Designing a minibinder against a DUF4325 domain-containing protein

The target is a DUF4325 domain-containing protein from a Candidatus Rokubacteria bacterium.

Target sequence: MKVIRLRDYGPRMRTAVHAQQVHDQIAQALKASSRVCLDFADIESVGETFLDRSLGALVAWHGATVFRSLVFAHCSPSVAASIGKAFPQAGPIRGASRKKQPQARTALSGC

Starting binder sequence: SAKEKREKIIKEVIEKLKKYDPELADSLYFFFSQISEPILKSEDAEEVMKQFYDYLKKLLKQAENN

In silico complex, binder last:
């Protein structure tokens, strides 16, 4: 199982850069058929942009069944609330067409 | 408590969804089971649980109308 210690990026997960870094690590682990533990220890907050472009993008690509491969560890009450609000509202579970994130490979080829 | 009653109702809706899409239902149950306890301790607990319940009810309604 791959463990991603989110505190290595800082105590507040808010930016698209953080989202892309975490997304890429999860996607790589899933390609290797590994489960992923997201370790939220010492994380004070997660922002909507971070959640949408990391976990939301994963759900859009893989479907909501990706949740079977994700362990959420050490979530504070506020972080858990942010996560719980993000997926039902984002709509990535309904459609994949909305999550055309600039990903490293596709961005290079499309331009 | 009222918060724990809503948690139980959410689990019941996921169980009903299992009849139509067992892989999705299992995945959502695993996800919810991991975050429900810290959500219940948050100041937004009622809002978050209501939003998740509404989402699940939409999924169940879509599955039933297929």
């Amino acid at each position: 199982m791959k463990v991603i210690r989110l505190r290595d990026y800082g105590p507040r997960m808010r930016t698209a850069v953080h989202a892309q870094q975490v997304h890429d690590q999860i996607a790589q682990a899933l390609k290797a058929s590994s489960r992923v533990c997201l370790d939220f220890a010492d994380i004070e907050s997660v922002g909507e942009t971070f959640l949408d472009r990391s976990l939301g993008a994963l759900v859009a690509w893989h479907g909501a069944t990706v949740f079977r491969s994700l362990v959420f560890a050490h979530c504070s009450p506020s972080v858990a609330a942010s996560i719980g609000k993000a997926f039902p509202q984002a709509g990535p579970i309904r459609g994949a067409s909305r999550k055309k994130q600039p990903q490293a490979r596709t961005a290079l080829s499309g331009c | 408590s009222a918060k724990e009653k809503r948690e139980k109702i959410i689990k019941e809706v996921i169980e009903k969804l299992k009849k139509y899409d067992p892989e999705l239902a299992d995945s959502l149950y695993f996800f919810f089971s991991q975050i429900s306890e810290p959500i219940l301790k948050s100041e937004d607990a009622e809002e978050v649980m209501k939003q998740f319940y509404d989402y699940l009810k939409k999924l169940l309604k879509q599955a039933e109308n297929n």

All structures and binding outcomes here are computed predictions, not measurements.

Variant 1. The binder swaps Glu23Asp, Phe30Tyr and Val48Leu give a large predicted loss against the starting design, which remains the parent sequence. In helix 2, Asp23 trades packing on target Thr65 for a salt bridge to target Arg68, and Tyr30 adds a hydrogen bond to target Arg35. In helix 3, Leu48 loses valine's contact with target Gly84. Binder Ile35 also leaves target Phe72. The new polar bonds may not repay the lost packing.

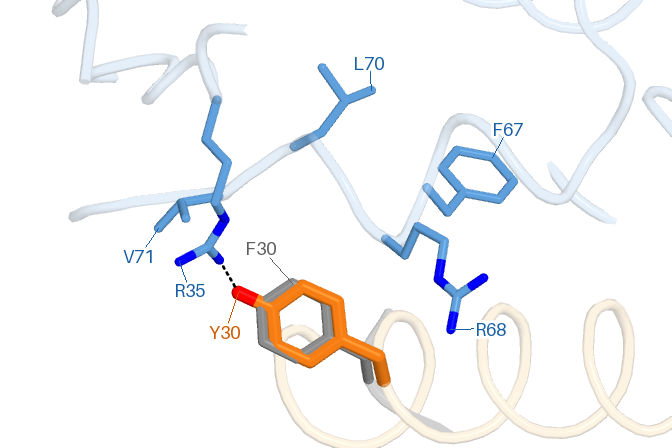
Phe30Tyr near target Arg35, Arg68 and Val71, with the old side chain gray, the new one orange and target residues blue. These views use one predicted model apiece and draw its polar contacts as dashes; the description keeps to bonds found in a majority of the models.

Variant 2. Phe31Asp with Ile35Thr is predicted to be strongly deleterious. In the parent sequence, Phe31 projects from helix 2 into a hydrophobic patch of target Phe67, Phe72, Ile83 and Phe87, while Ile35 rests on the same Phe72. The variant cannot be placed reliably on the target. Burying a carboxylate and a hydroxyl here would mean stripping away their water for little return.

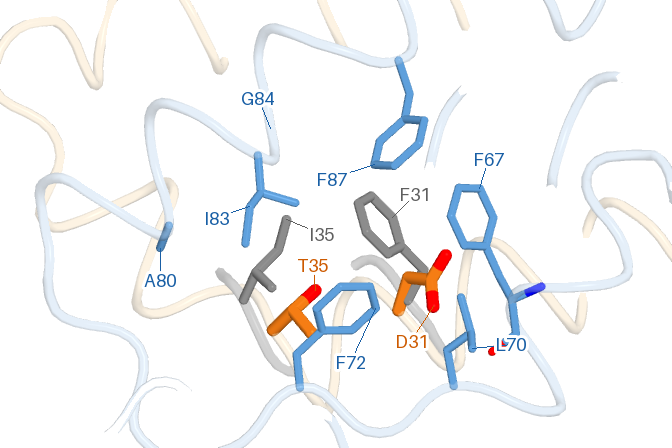
Phe31Asp and Ile35Thr, overlaid on the parent pose, near target Phe67, Phe72, Ile83 and Phe87.

Variant 3. With Phe31Leu, Gln34Tyr and Asp44Asn, the modelled interface deteriorates sharply, and no dependable pose emerges. Leucine is hydrophobic but smaller than the ring it replaces. Tyrosine lacks the amide with which Gln34 hydrogen-bonds to the target's strand backbone at Leu70 and Phe72. Asparagine removes the charge behind loop residue Asp44's salt bridge to target Lys85. Any of these could contribute.

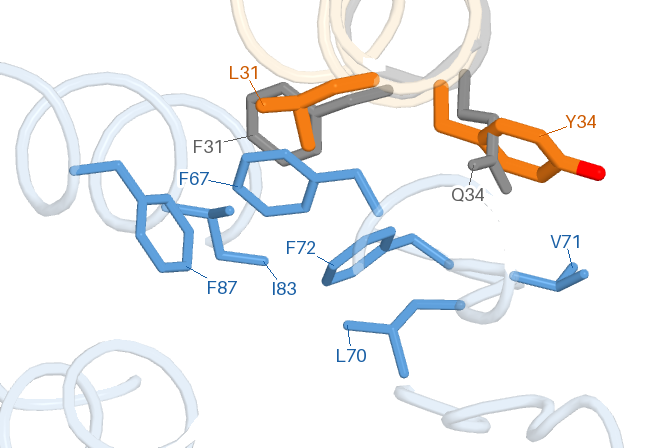
Gln34Tyr and Phe31Leu, overlaid on the parent pose, near target Phe67, Leu70, Val71 and Phe72.

Variant 4. Glu23Lys, Ile39Thr and Phe52Met are computed to be highly unfavorable. The original residues pack on target Thr65, Ala80 and Pro88, respectively. Lys23 could bring positive charge near target Arg68, Thr39 makes a nonpolar contact more polar, and Met52 replaces a rigid ring with a flexible chain. The variant's placement is too uncertain to tell which matters.

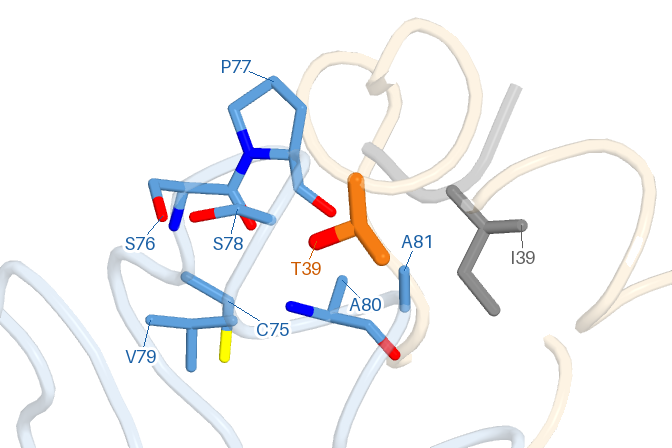
Ile39Thr, overlaid on the parent pose, near target Pro77, Ala80 and Ala81.

Variant 5. Glu23Gln with Asp44Tyr is predicted to be harmful, though less severely. Gln23 only grazes target Thr65, on which glutamate packed, and target Arg68. Tyr44 gives up the salt bridge to target Lys85 and finds no lasting partner. Both swaps remove an acid near a basic target residue, so weaker electrostatic attraction is a plausible cause.

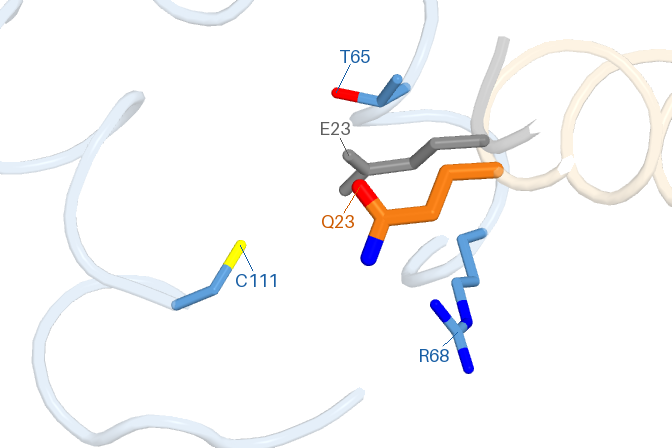
Glu23Gln near target Thr65 and Arg68.

Variant 6. Asp54Glu and Leu56Ala are predicted to be neutral. Both positions lie in helix 3 and have no persistent contact with the target before or after, which fits their tolerance of these swaps. The starting design remains the parent sequence.

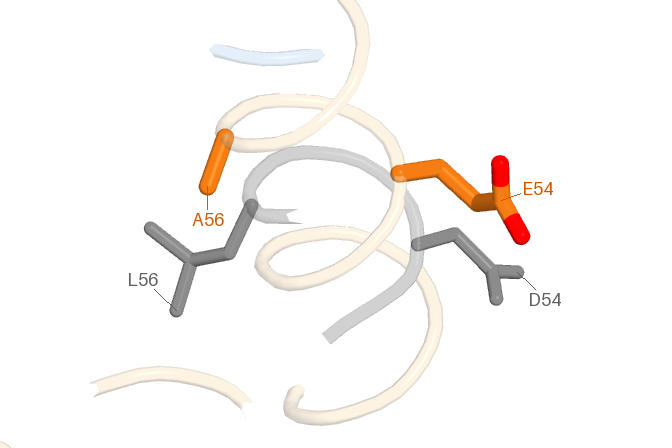
Asp54Glu and Leu56Ala, with no target residue close enough to draw.

Variant 7. Phe31Arg with Asp44Tyr brings a large predicted loss. The swaps remove both the ring in the hydrophobic patch and the acid facing target Lys85, and the binder has no convincing pose. Variant 5 carried Asp44Tyr and kept a pose, so suspicion falls on Arg31, whose charge is poorly suited to a nonpolar site.

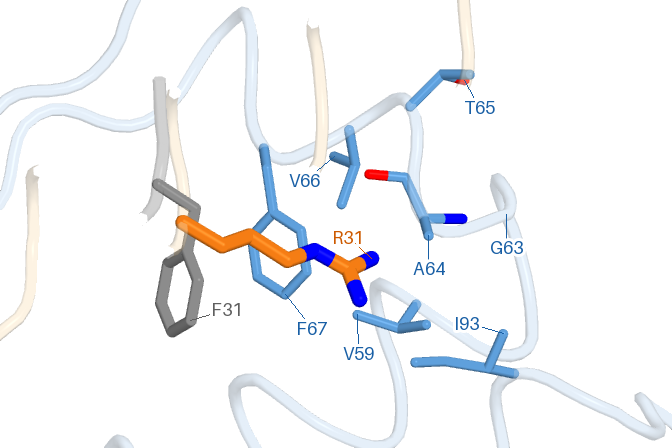
Phe31Arg, overlaid on the parent pose, near target Val59, Ala64 and Phe67.

Variant 8. Pro38Leu with Gln51His is predicted to be beneficial, and this variant becomes the parent sequence. Pro38 touched only target Ala80, whereas Leu38 also reaches target Cys75 and Pro77. Removing proline may steady helix 2 as well. In helix 3, His51 packs on target Lys85, which glutamine merely brushed. Binder Glu47 takes over the Lys85 salt bridge from Asp44, while Ile35 loosens from target Phe72. Broader packing may explain the gain, though neither swap is tested alone.

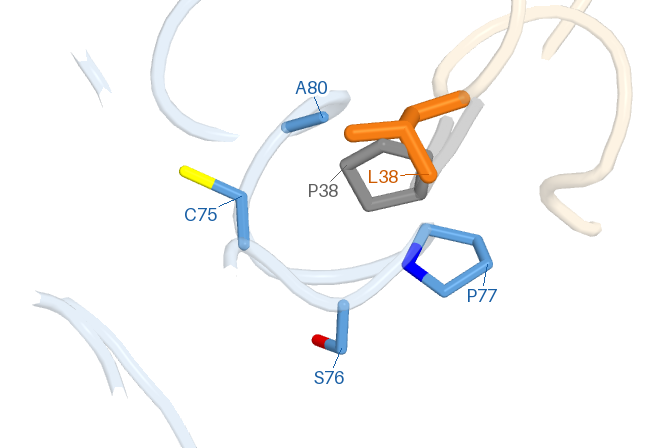
Pro38Leu near target Cys75, Pro77 and Ala80.

Variant 9. Phe31Trp, Lys41Ile and Phe52Leu are computed to be strongly unfavorable. Trp31 keeps the target's phenylalanines but exchanges target Ile83 for Gly84, suggesting that the larger ring sits differently. Ile41 packs on target Pro77, as lysine did. Leu52 only skims target Phe87, on which Phe52 packs in the current parent sequence. Binder Asp44 regains its salt bridge, apparently too little to offset the altered packing.

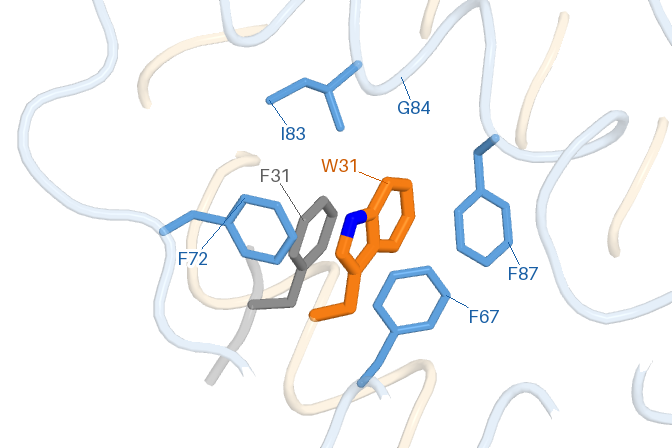
Phe31Trp near target Phe67, Phe72, Ile83, Gly84 and Phe87.

Variant 10. Leu24Ala, Phe31His and Lys41Glu are predicted to be very harmful. Ala24, in helix 2, hardly reaches target Ala64, where leucine packed. The smaller, more polar ring of His31 keeps target Phe67 and Phe72 but loses Ile83 and Phe87. Glu41 stays on target Pro77. Binder Ser27 gains hydrogen bonds to the target backbone, but again polar bonds seem a poor substitute for hydrophobic coverage.

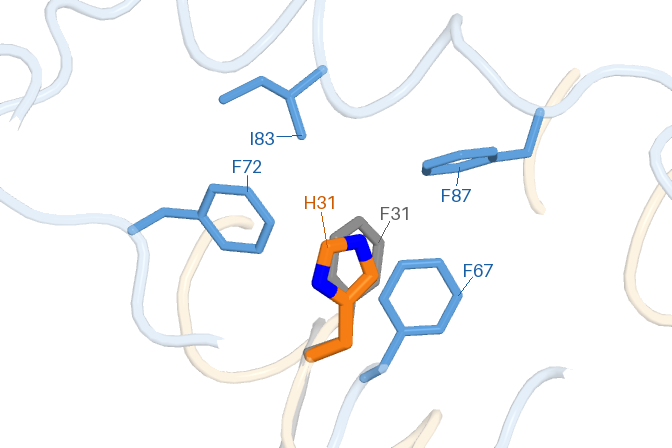
Phe31His near target Phe67, Phe72, Ile83 and Phe87.

Variant 11. Phe31Glu, Lys41Leu and Phe52Lys produce a large predicted loss, with no trustworthy pose. Leucine could plausibly preserve the contact with target Pro77. The other swaps replace rings that both pack on target Phe87 with charged groups, which probably costs more.

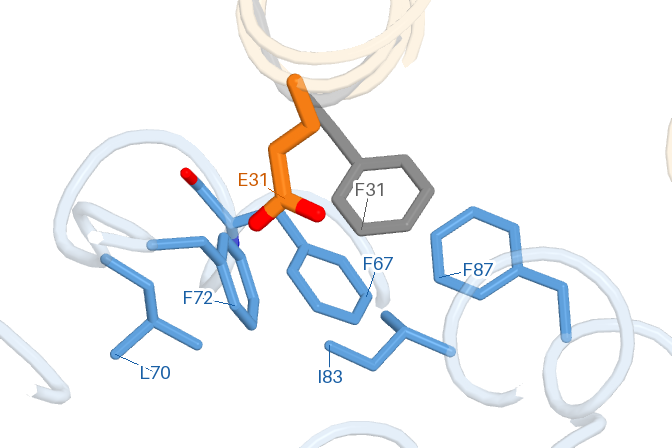
Phe31Glu, overlaid on the parent pose, near target Phe67, Phe72, Ile83 and Phe87.

Variant 12. With Ser27Ala, Ile35Leu and Val48Ser, the modelled interface improves, and all are carried into the new parent sequence. Ala27 gives up a hydrogen bond to the backbone of target Thr65 but adds packing on target Phe67. Leu35 settles against target Phe72 and Ile83, which isoleucine only grazed. Ser48 sheds contact with target Gly84 and Lys85 but hydrogen-bonds to the backbone of target Ala81, and binder Asp44 recovers its salt bridge. Fuller coverage of the hydrophobic patch may contribute, as may the helix-forming preference of alanine and leucine.

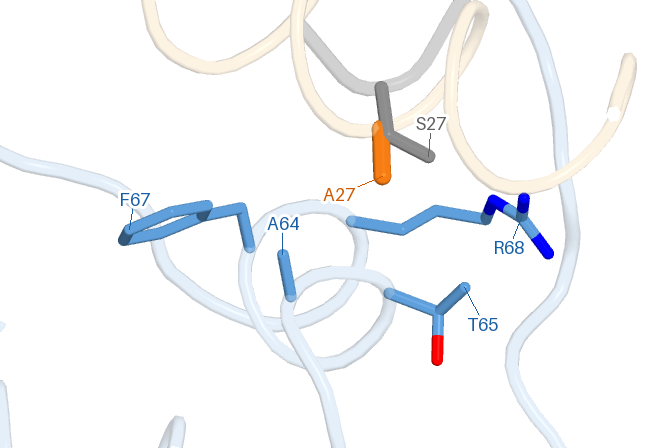
Ser27Ala near target Thr65, Phe67 and Arg68.

Variant 13. Ser42Asp with Leu59Ile is predicted to be strongly deleterious. Loop residue Asp42 keeps serine's contact with target Pro77 and adds Ser78 and Ala81, while binder Leu35 gains target Ala80. Position 59, in helix 3, stays clear of the target. These contacts do not explain the loss. Possibly the carboxylate is partly buried without a countercharge, or branched isoleucine disturbs the binder's fold.

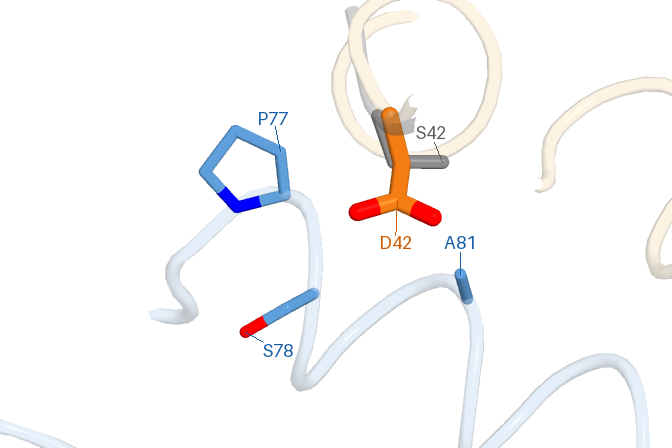
Ser42Asp near target Pro77, Ser78 and Ala81.

Variant 14. Glu4Met, Asp54Lys and Glu64Lys are predicted to be helpful, and the variant becomes the parent sequence. Position 4 lies in helix 1 and the others in helix 3. None holds a lasting target contact before or after, and the only addition is binder Glu23 packing on target Thr65 again. The cause is unclear, although the swaps make the binder more positive and could alter its internal interactions.

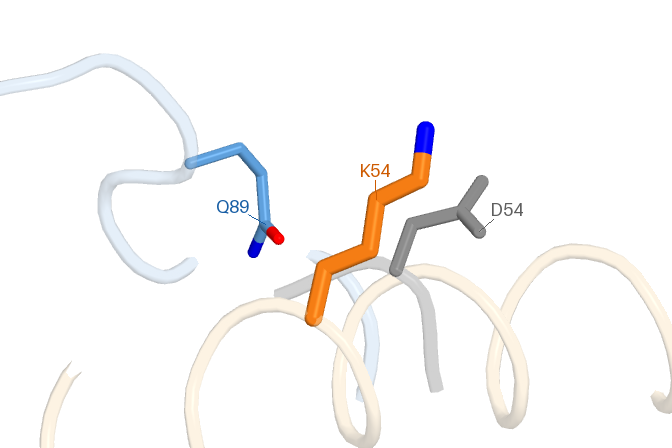
Asp54Lys with target Gln89.

Variant 15. Glu23Met, Tyr55Gln and Lys58Asn are computed to be unfavorable, so the parent sequence stays. Met23 scarcely touches target Thr65. In helix 3, Gln55 keeps target Phe87 and adds Gln89, but lacks tyrosine's aromatic face. The shorter Asn58 loses lysine's hydrogen bond to the backbone of target Ala90. Binder Leu28 shifts from target Phe67 to Phe87, and binder Asp44 and Phe52 gain packing. A looser hold at the interface's edges may outweigh those additions.

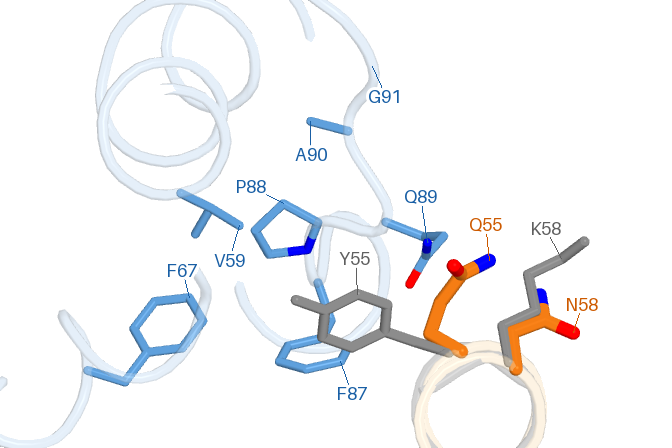
Tyr55Gln and Lys58Asn near target Phe87, Gln89 and Ala90.

Variant 16. Leu28Pro, Phe31Lys and Asn66Asp give a large predicted loss, and the binder's position becomes uncertain. Leu28 packed on target Phe67, and proline there could also distort helix 2. Lys31 offers a charge to the hydrophobic patch. The terminal Asn66 had no stable target contact, making its swap the least likely cause.

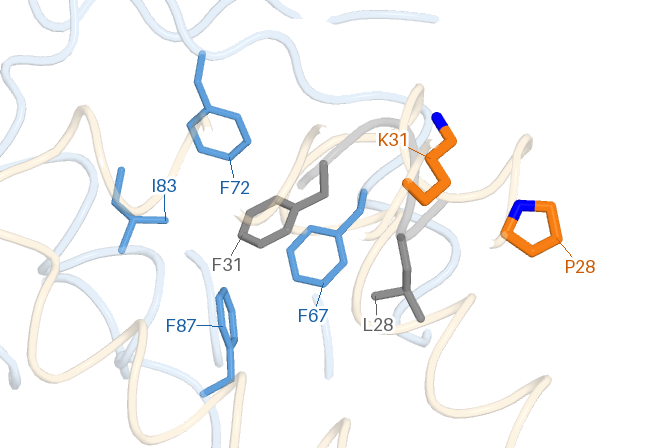
Phe31Lys and Leu28Pro, overlaid on the parent pose, near target Phe67, Phe72, Ile83 and Phe87.

The best design is variant 14, which carries Glu4Met, Ser27Ala, Ile35Leu, Pro38Leu, Val48Ser, Gln51His, Asp54Lys and Glu64Lys. It shows a large predicted gain over the start, and its interface is modelled with confidence.

Final binder sequence: SAKMKREKIIKEVIEKLKKYDPELADALYFFFSQLSELILKSEDAEESMKHFYKYLKKLLKQAKNN

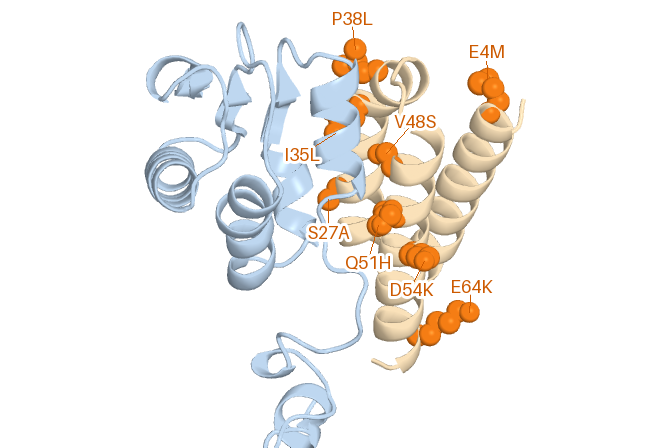
The final complex, with the target pale blue, the binder pale orange and side chains that differ from the start as orange spheres.

The predictions favor a binder whose helix 2 covers the target's Phe67, Phe72, Ile83 and Phe87. Phenylalanine at binder position 31 appears central: every variant replacing it suffers a large predicted loss, although each carries other swaps too. Around it, the favored set is nonpolar, with a small Ala27 and leucines at 24, 28 and 35. Leu38 and Ile39 extend this packing to the surface around target Ala80.

At the margins, the best model uses polar side chains with specific partners. Binder Gln34, Ser48 and Lys58 hydrogen-bond to the target backbone. The acids Asp26, Asp44 and Glu47 pair with target Arg68 or Lys85, while Glu23 rests on target Thr65. The rings of binder His51 and Tyr55 lie against target Lys85 and Phe87, respectively.

The predictions argue against charges in the hydrophobic patch, a different size of side chain at position 31, proline within helix 2 and, more tentatively, an acid at position 42. They also discourage giving up hydrophobic coverage for extra polar bonds. Because the swaps come in groups, these preferences are better supported in combination than one by one.